# Mutating an antibody Fv against an Acinetobacter DUF4878 protein

The starting design was a 230-residue antibody Fv with no reliably predicted position on its target, a DUF4878 domain-containing protein from Acinetobacter.

Target sequence: MKTKLMLLAGLGLLAGCSNTDQVPNPSPAQEKVAEIAYNDLRDGKYEEFLSYLDPKLQQYFQENQKTMKKFSHSIPEGEYKSKTLMVKTFVEETGKPSEYKVSYEIAYPKNLVQYDVSFDKPNGSTKIQNFYIRVYGE

Starting design: VH: QITLKESGPTLVKPTQTLTLTCTFSGFSLEDENVEISWIRQPPGKALEWLASIGEIFYERNNPSLKSRLTVTKDTSKNQVVLTMTNMDPVDTATYYCARLGFPKKNTILEDIWGQGTLVTVSS VL: DIQMTQSPSSLSTSVGDRVTITCRASQDIYILLAWYQQKPGKAPKLLIYAAKNLASGVASRFSGSGSGTDFTFTISSLQPEDVATYFCQQERPDYYTFGQGTKLEIK

Structure prediction before any mutation:
């Protein structure tokens, strides 16, 4: 019934079959910041939204407020029905800052929103380094 | 009216750097959720995505080519520039710039492609 | 990376016939799949986005379905102007991948 084979298969086969879901989920603090930033942008609370951003991204929006407001206005009004973490990636490249990106699918009655938010690393900073919003549907 | 046009050399030698410019009109990279993509197609073969650039710091590169690619934008000139180093005969392809279609809250969804430019890499 | 596999690679059929092309993703891409038409010597044209939605100005004989890993593109009644290569594209947030294409001809 058990067996050293089951232990070896569990260790070796599972390790050999590892995939992208080995990337950690965002920390509770990162998850909370992602949620607050989305809601602030949706609700036009721009000063609070900016406070959660990395300084470089914050400066970009301070200099390009029309772009920030366009993103804000693209988010459907009202409460979403569900939010699902769909993708997690962590990229480290020599000579470049690391990027930990999470992608949420946020469902509305007539829209599906792809919300990407980037941090420096899993369980790292809570400052948002980049984000992207794409709205599908009507 | 929205248009995109690729410009640059049509013949380069192996090891040279390719620089292509996408000039567009009828929209701005500062518009909501706009991105410009570079896509190539070797003769008779599948399309290959190279890079995309958009508003903010949105930039993505094909990971298999990332060390060779640079994409930049000049929003005031409505231009995006692709630079690809160390060209090789296998890089011979038609190179397109495109504004790929994606859903918007209350507007049409369509893609707009340039006509493409054939770049031949040959000694 | 995410590989896209189309089937069949080529197809020859008659005007008025129903055409079905399939696309399979190596990983779950939810509904983030588009279908393109490319006529000889021309740039590709978007037909369907988010698996099932027609792009602006696209004829209603074109349709798409699927989610996850298995997707289907259908032309309900083939017209002469539909001679082209058709291919799928996935757009998960990391990068875009295209299928190998399906060359459609009319006999």
């Amino acid at each position: 019934m058990k067996t050293k084979l089951m232990l070896l298969a569990g260790l070796g086969l599972l390790a050999g079959c590892s995939n992208t879901d080995q990337v950690p989920n965002p920390s509770p603090a990162q998850e909370k910041v992602a949620e607050i930033a989305y809601n602030d942008l949706r609700d036009g609370k721009y000063e609070e939204f900016l406070s959660y951003l990395d300084p470089k991204l914050q400066q970009y929006f301070q200099e390009n407020q029309k772009t920030m407001k366009k993103f804000s206005h693209s988010i459907p009004e009202g409460e979403y029905k569900s939010k699902t973490l769909m993708v997690k990636t962590f990229v480290e490249e020599t000579g470049k800052p690391s990027e930990y990106k999470v992608s949420y699918e946020i469902a509305y009655p007539k829209n599906l929103v792809q919300y990407d938010v980037s941090f420096d690393k899993p369980n790292g900073s809570t400052k948002i380094q980049n984000f992207y919003i794409r709205v599908y549907g009507e | 009216q929205i248009t995109l046009k690729e410009s640059g050399p049509t013949l380069v030698k192996p090891t040279q750097t390719l620089t292509l410019t996408c000039t567009f009109s009828g929209f701005s990279l500062e518009d909501e959720n706009v991105e410009i993509s570079w896509i190539r197609q070797p003769p008779g073969k599948a399309l290959e995505w190279l890079a995309s650039i958009g508003e903010i710091f949105y930039e993505r590169n094909n990971p298999s080519l990332k060390s060779r690619l640079t994409v930049t934008k000049d929003t005031s000139k409505n231009q995006v520039v692709l630079t690809m180093t160390n060209m090789d005969p296998v890089d011979t392809a038609t190179y397109y710039c495109a504004r790929l279609g994606f859903p918007k809250k209350n507007t049409i969804l369509e893609d707009i492609w340039g006509q493409g430019t054939l770049v031949t890499v040959s000694s | 990376d995410i590989q896209m596999t189309q089937s069949p690679s080529s197809l020859s059929t008659s005007v008025g016939d129903r055409v079905t092309i399939t696309c399979r993703a190596s990983q779950d891409i939810y509904i983030l799949l588009a279908w393109y038409q490319q006529k000889p010597g021309k740039a590709p044209k978007l037909l369907i986005y988010a698996a099932k939605n027609l792009a602006s100005g696209v004829a209603s004989r074109f349709s798409g379905s699927g989610s996850g890993t298995d997707f289907t593109f259908t032309i309900s009644s083939l017209q002469p102007e539909d001679v082209a290569t058709y291919f799928c594209q996935q757009e998960r947030p990391d990068y875009y991948t295209f299928g190998q294409g399906t060359k459609l001809e009319i006999k």

All structures and binding effects here were computed, not measured, with each outcome reflecting how a predicted interface was judged. Numbering runs sequentially along each chain, and antibody residues are marked heavy or light.

## Trial 1: heavy P103G

Heavy P103, in CDR-H3, had no assignable contacts in the unsettled starting complex. With glycine there, predicted binding stayed about the same, and the start remained the current lead. The glycine formed a backbone-to-backbone hydrogen bond with target G137, which brought no clear benefit.

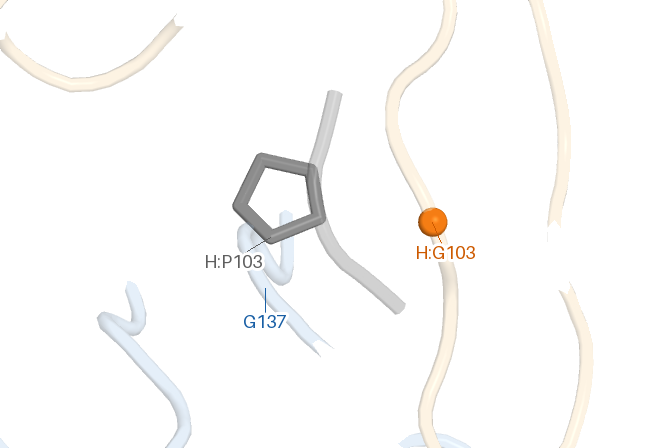
Heavy P103G near target G137, with the old binder laid onto the new pose (old side chain gray, new orange, target residues blue). Throughout, dashed lines are the polar contacts of just the one model drawn; the text goes by what most predictions agree on, which may be fewer bonds.

## Trial 2: heavy E55Y and heavy R60D

These mutations replaced two charged CDR-H2 residues, neither with a known partner, by an aromatic ring and an acid. Relative to the current lead, they made the predicted interaction weaker and were dropped. The placement remained uncertain, so contacts could not explain the loss.

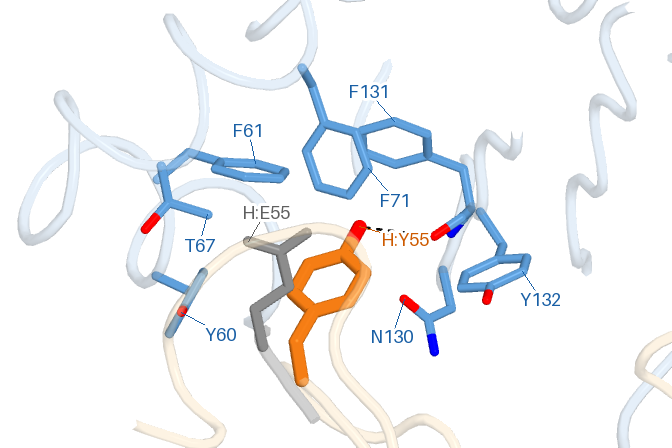
Heavy E55Y with target residues including Y60, F61, F71 and Y132.

## Trial 3: light A50W

Light A50, a small CDR-L2 residue without defined contacts, became a bulky tryptophan. Placed in the current lead, this left modelled binding roughly where it was and was not kept. Even with the extra aromatic surface, the Fv found no dependable orientation.

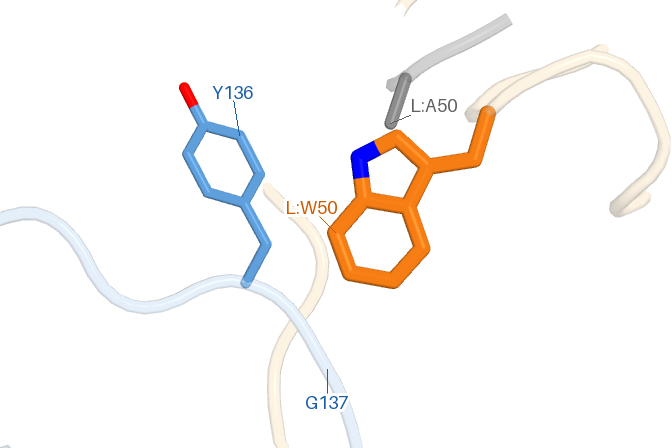
Light A50W with target Y136 and G137.

## Trial 4: heavy F57D and heavy R60D

Aspartates replaced a phenylalanine and an arginine in CDR-H2, whose partners were unresolved. Predicted binding deteriorated, and the pair was discarded. No trustworthy contacts emerged. Heavy R60D featured in both losses so far, making it a suspect, but it was never tested alone.

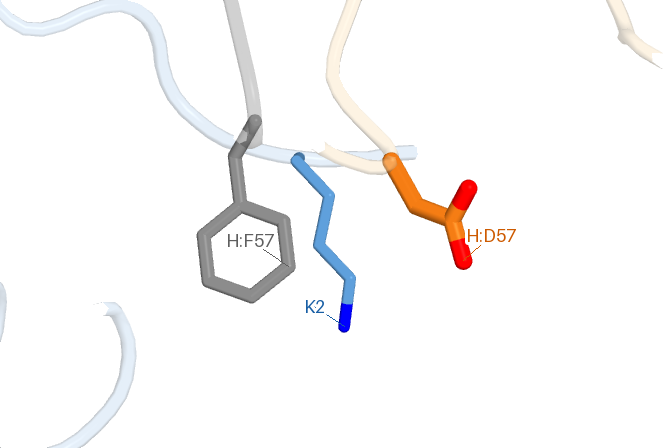
Heavy F57D with target K2, the old binder laid onto the new pose.

## Trial 5: light Y96H

Light Y96 in CDR-L3, also without established contacts, became the smaller, more polar histidine. The computed interaction was neither clearly stronger nor weaker, so tyrosine stayed. The complex was still too uncertain to interpret.

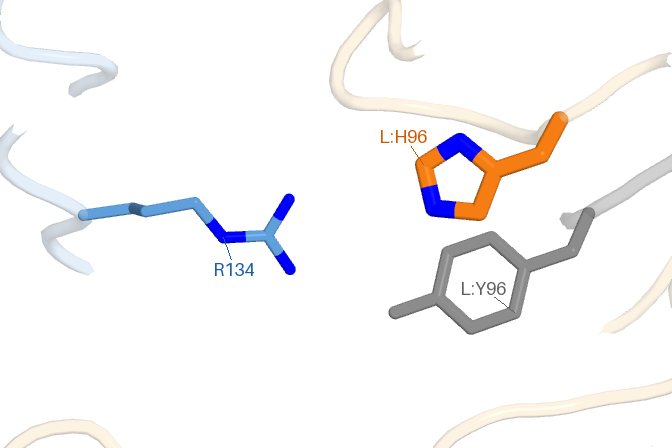
Light Y96H with target R134.

## Trial 6: light Y30K

Light Y30 in CDR-L1 had no identifiable partner when it was exchanged for lysine. The mutation shifted predicted binding favorably, and this variant became the current lead. The Fv now had a defined position, with light K30 resting against E105 on a target strand. A positive side chain beside that acid plausibly helped orient the loop.

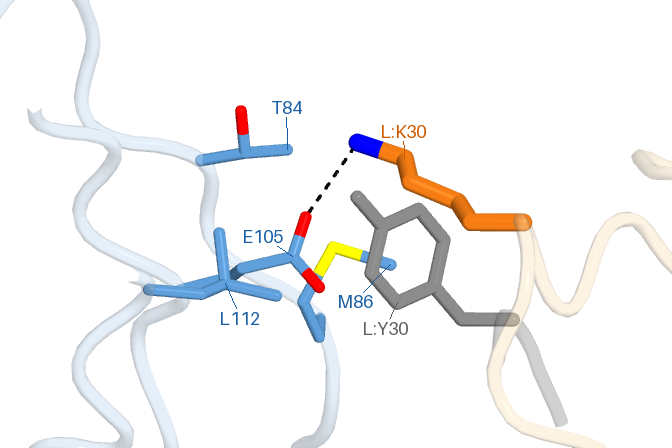
Light Y30K with target T84, M86, E105 and L112.

## Trial 7: heavy F102Y

Heavy F102 in CDR-H3 lay against target R134. With tyrosine, predicted binding was essentially unchanged, and the mutation was left out. The ring still met target R134, suggesting that the added hydroxyl contributed little.

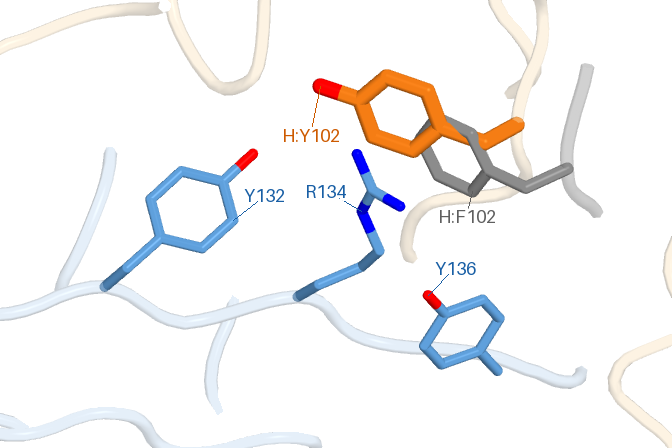
Heavy F102Y with target Y132, R134 and Y136.

## Trial 8: heavy Y58I and light P93N

Heavy Y58 in CDR-H2 had contacted target Y132, and light P93 in CDR-L3 had contacted target Q114. Changing them to isoleucine and asparagine made the predicted interaction far weaker, and both were rejected. The Fv lost its defined position. Removing an aromatic contact or loosening a proline-constrained loop could have been responsible, but the trial could not separate the two.

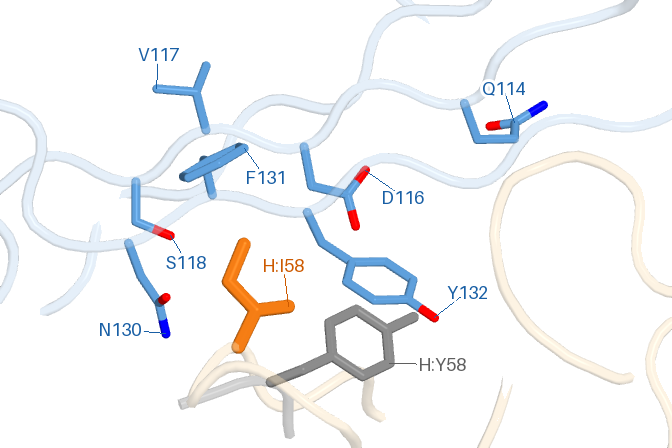
Heavy Y58I with target residues including Q114, D116 and Y132.

## Trial 9: heavy R60H

Heavy R60 in CDR-H2 sat near target R134, positive beside positive. Histidine left modelled binding about where it was and was not adopted. It only grazed target K101, Q114 and D116. The repulsion may have been cheap, or histidine may have offered too little in arginine's place.

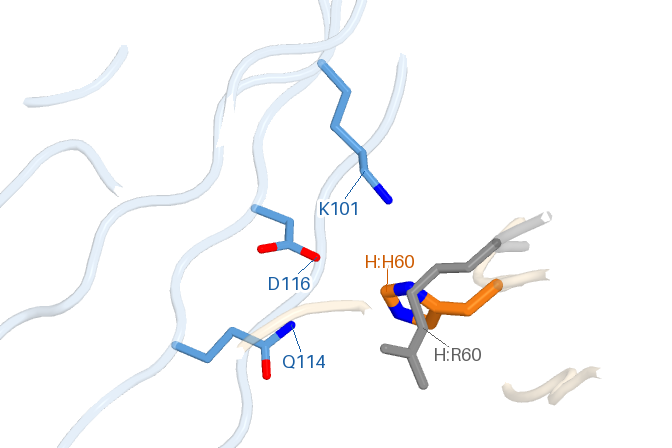
Heavy R60H with target K101, Q114 and D116.

## Trial 10: heavy I56T

Heavy I56 in CDR-H2 nestled among target helix residues Y60, F61, T67 and F71. With threonine, predicted binding deteriorated, so isoleucine stayed. The variant could no longer be placed reliably. A smaller side chain bearing a hydroxyl probably suited this largely aromatic patch poorly.

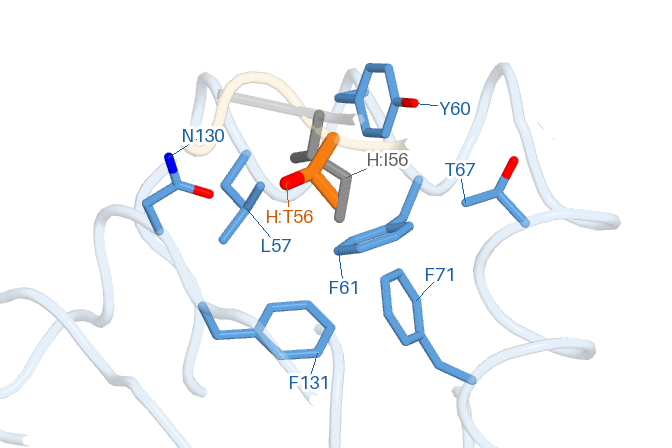
Heavy I56T with target residues including Y60, F61, T67 and F71.

## Trial 11: light I31F

Light I31 in CDR-L1 made no consistent contact with the target. Phenylalanine made the predicted interaction far stronger and joined light K30 in the current lead.

The ring reached target L112, Y136, G137 and E138, around the C-terminal end. Light E91 also gained a salt bridge with target R134 and packing against target Y136. The larger, flat side chain likely filled space that isoleucine could not, helping to seat neighboring CDR-L3.

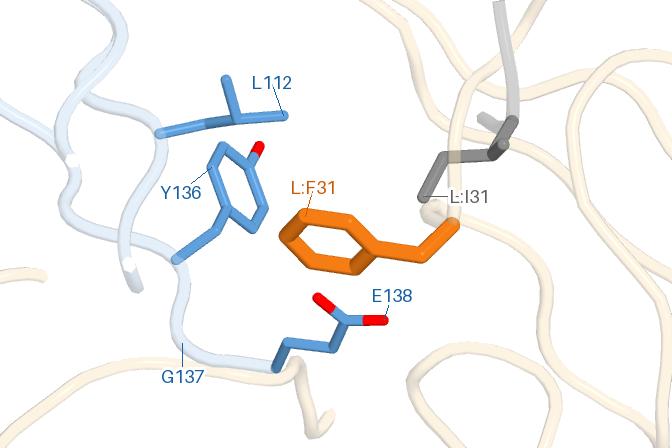
Light I31F with target L112, Y136, G137 and E138.

## Trial 12: heavy E32V and heavy E55A

Heavy E32 in CDR-H1 had touched target K70, while heavy E55 in CDR-H2 had touched target F71 and Y132. Replacing them with valine and alanine produced a large favorable shift in predicted binding, and both entered the current lead.

Heavy V32 met target K70 and F71, and heavy A55 also rested on target F71. Heavy E30 gained a backbone hydrogen bond to target T67, heavy D31 a salt bridge with target K70, and heavy E35 a hydrogen bond to target Y132. Burying carboxylates is costly, so compact nonpolar groups probably fitted better around target F71. Neither mutation could be credited alone.

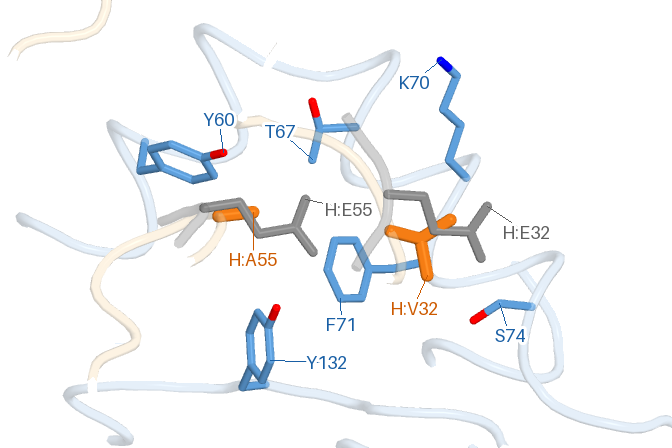
Heavy E55A and heavy E32V with target residues including K70, F71 and Y132.

## Trial 13: heavy A55G

Glycine removed the methyl group from heavy A55, which had rested on target F71. Predicted binding deteriorated sharply, and alanine was retained.

Heavy G55 merely brushed target Y132. Hydrogen bonds from heavy E30, E35 and I56 to target T67, Y132 and Y60, respectively, disappeared. New polar links from heavy E35, light E91 and light Y96 to target R134 did not compensate. Lost packing and a more flexible backbone may together have unseated CDR-H2.

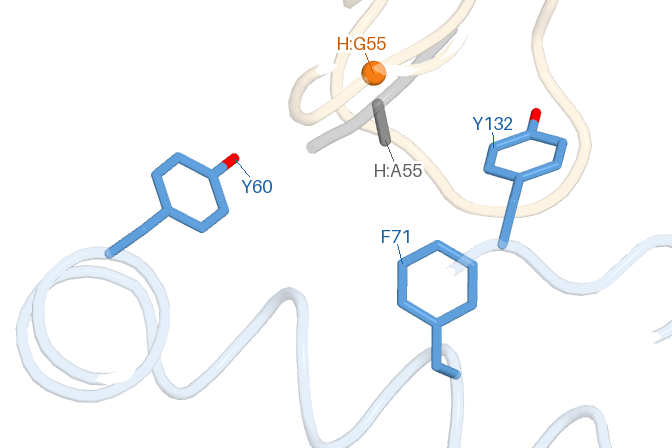
Heavy A55G with target Y60, F71 and Y132.

## Trial 14: heavy F57G

Heavy F57 in CDR-H2 covered target K56, L57 and Y60 and made a backbone hydrogen bond to target N130. Glycine made the computed interaction weaker and was discarded.

Heavy G57 held no lasting contact, and heavy P103 lost its backbone bond to target G137. Heavy I56 and Y58 picked up packing with target F131 and N130, respectively, but this apparently could not replace the ring against the helix.

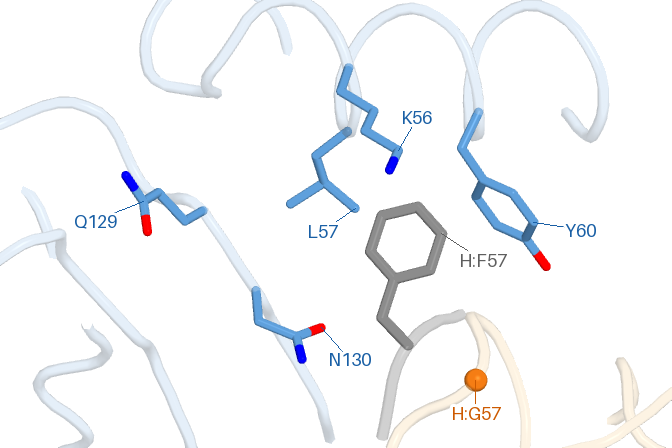
Heavy F57G with target K56, L57, Y60, Q129 and N130.

## Trial 15: light P93L

By now, light P93 lay against target M86 and V87, with a backbone hydrogen bond to target R134. Leucine left predicted binding about where it was and was not carried forward.

It kept the packing but lost that bond, while heavy E35 and light E91 gained salt bridges to target R134 and heavy V32 reached target S74. These changes may have roughly cancelled.

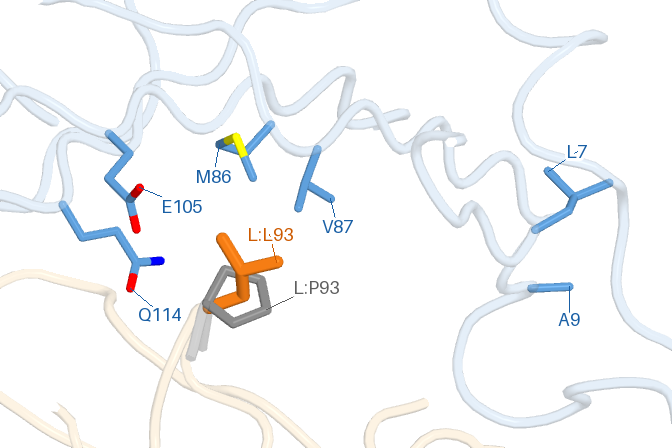
Light P93L with target residues including M86, V87, E105 and Q114.

## The best design

The best design carried light Y30K, light I31F, heavy E32V and heavy E55A. It had a confidently modelled interface and far better predicted binding than the start.

Final sequence: VH: QITLKESGPTLVKPTQTLTLTCTFSGFSLEDVNVEISWIRQPPGKALEWLASIGAIFYERNNPSLKSRLTVTKDTSKNQVVLTMTNMDPVDTATYYCARLGFPKKNTILEDIWGQGTLVTVSS VL: DIQMTQSPSSLSTSVGDRVTITCRASQDIKFLLAWYQQKPGKAPKLLIYAAKNLASGVASRFSGSGSGTDFTFTISSLQPEDVATYFCQQERPDYYTFGQGTKLEIK

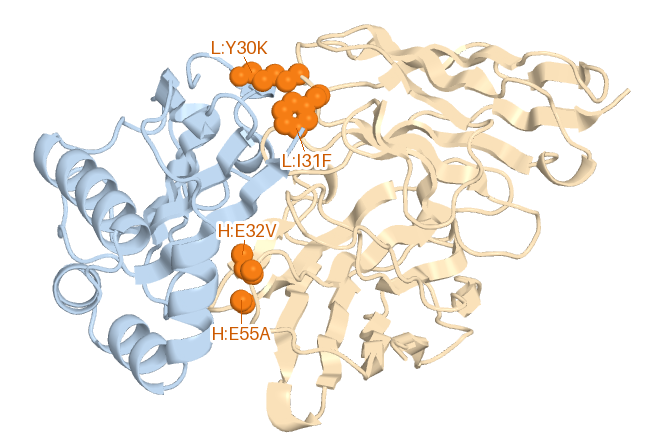
The whole final complex, with the target pale blue, the binder pale orange and side chains that differ from the start as orange spheres.

## What this target wants from a binder

On the target's helices, the predictions favored nonpolar side chains: compact ones at heavy 32 and 55 against target F71, isoleucine at heavy 56 among target Y60, F61 and F71, and phenylalanine at heavy 57. Nearby, acidic heavy D31 paired with target K70.

On the strands, they favored an aromatic ring at light 31 against target L112 and Y136, and lysine at light 30, which in the final model joined light R92 in salt bridges to target E105. Heavy 102 accepted phenylalanine or tyrosine, and light 93 proline or leucine.

The predictions argued against glycine at heavy 55 or 57 and threonine at heavy 56. They also disfavored heavy Y58I with light P93N, and heavy R60D with heavy E55Y or F57D, though only as pairs. Extra salt bridges to target R134 appeared to be no substitute for a well-seated CDR-H2.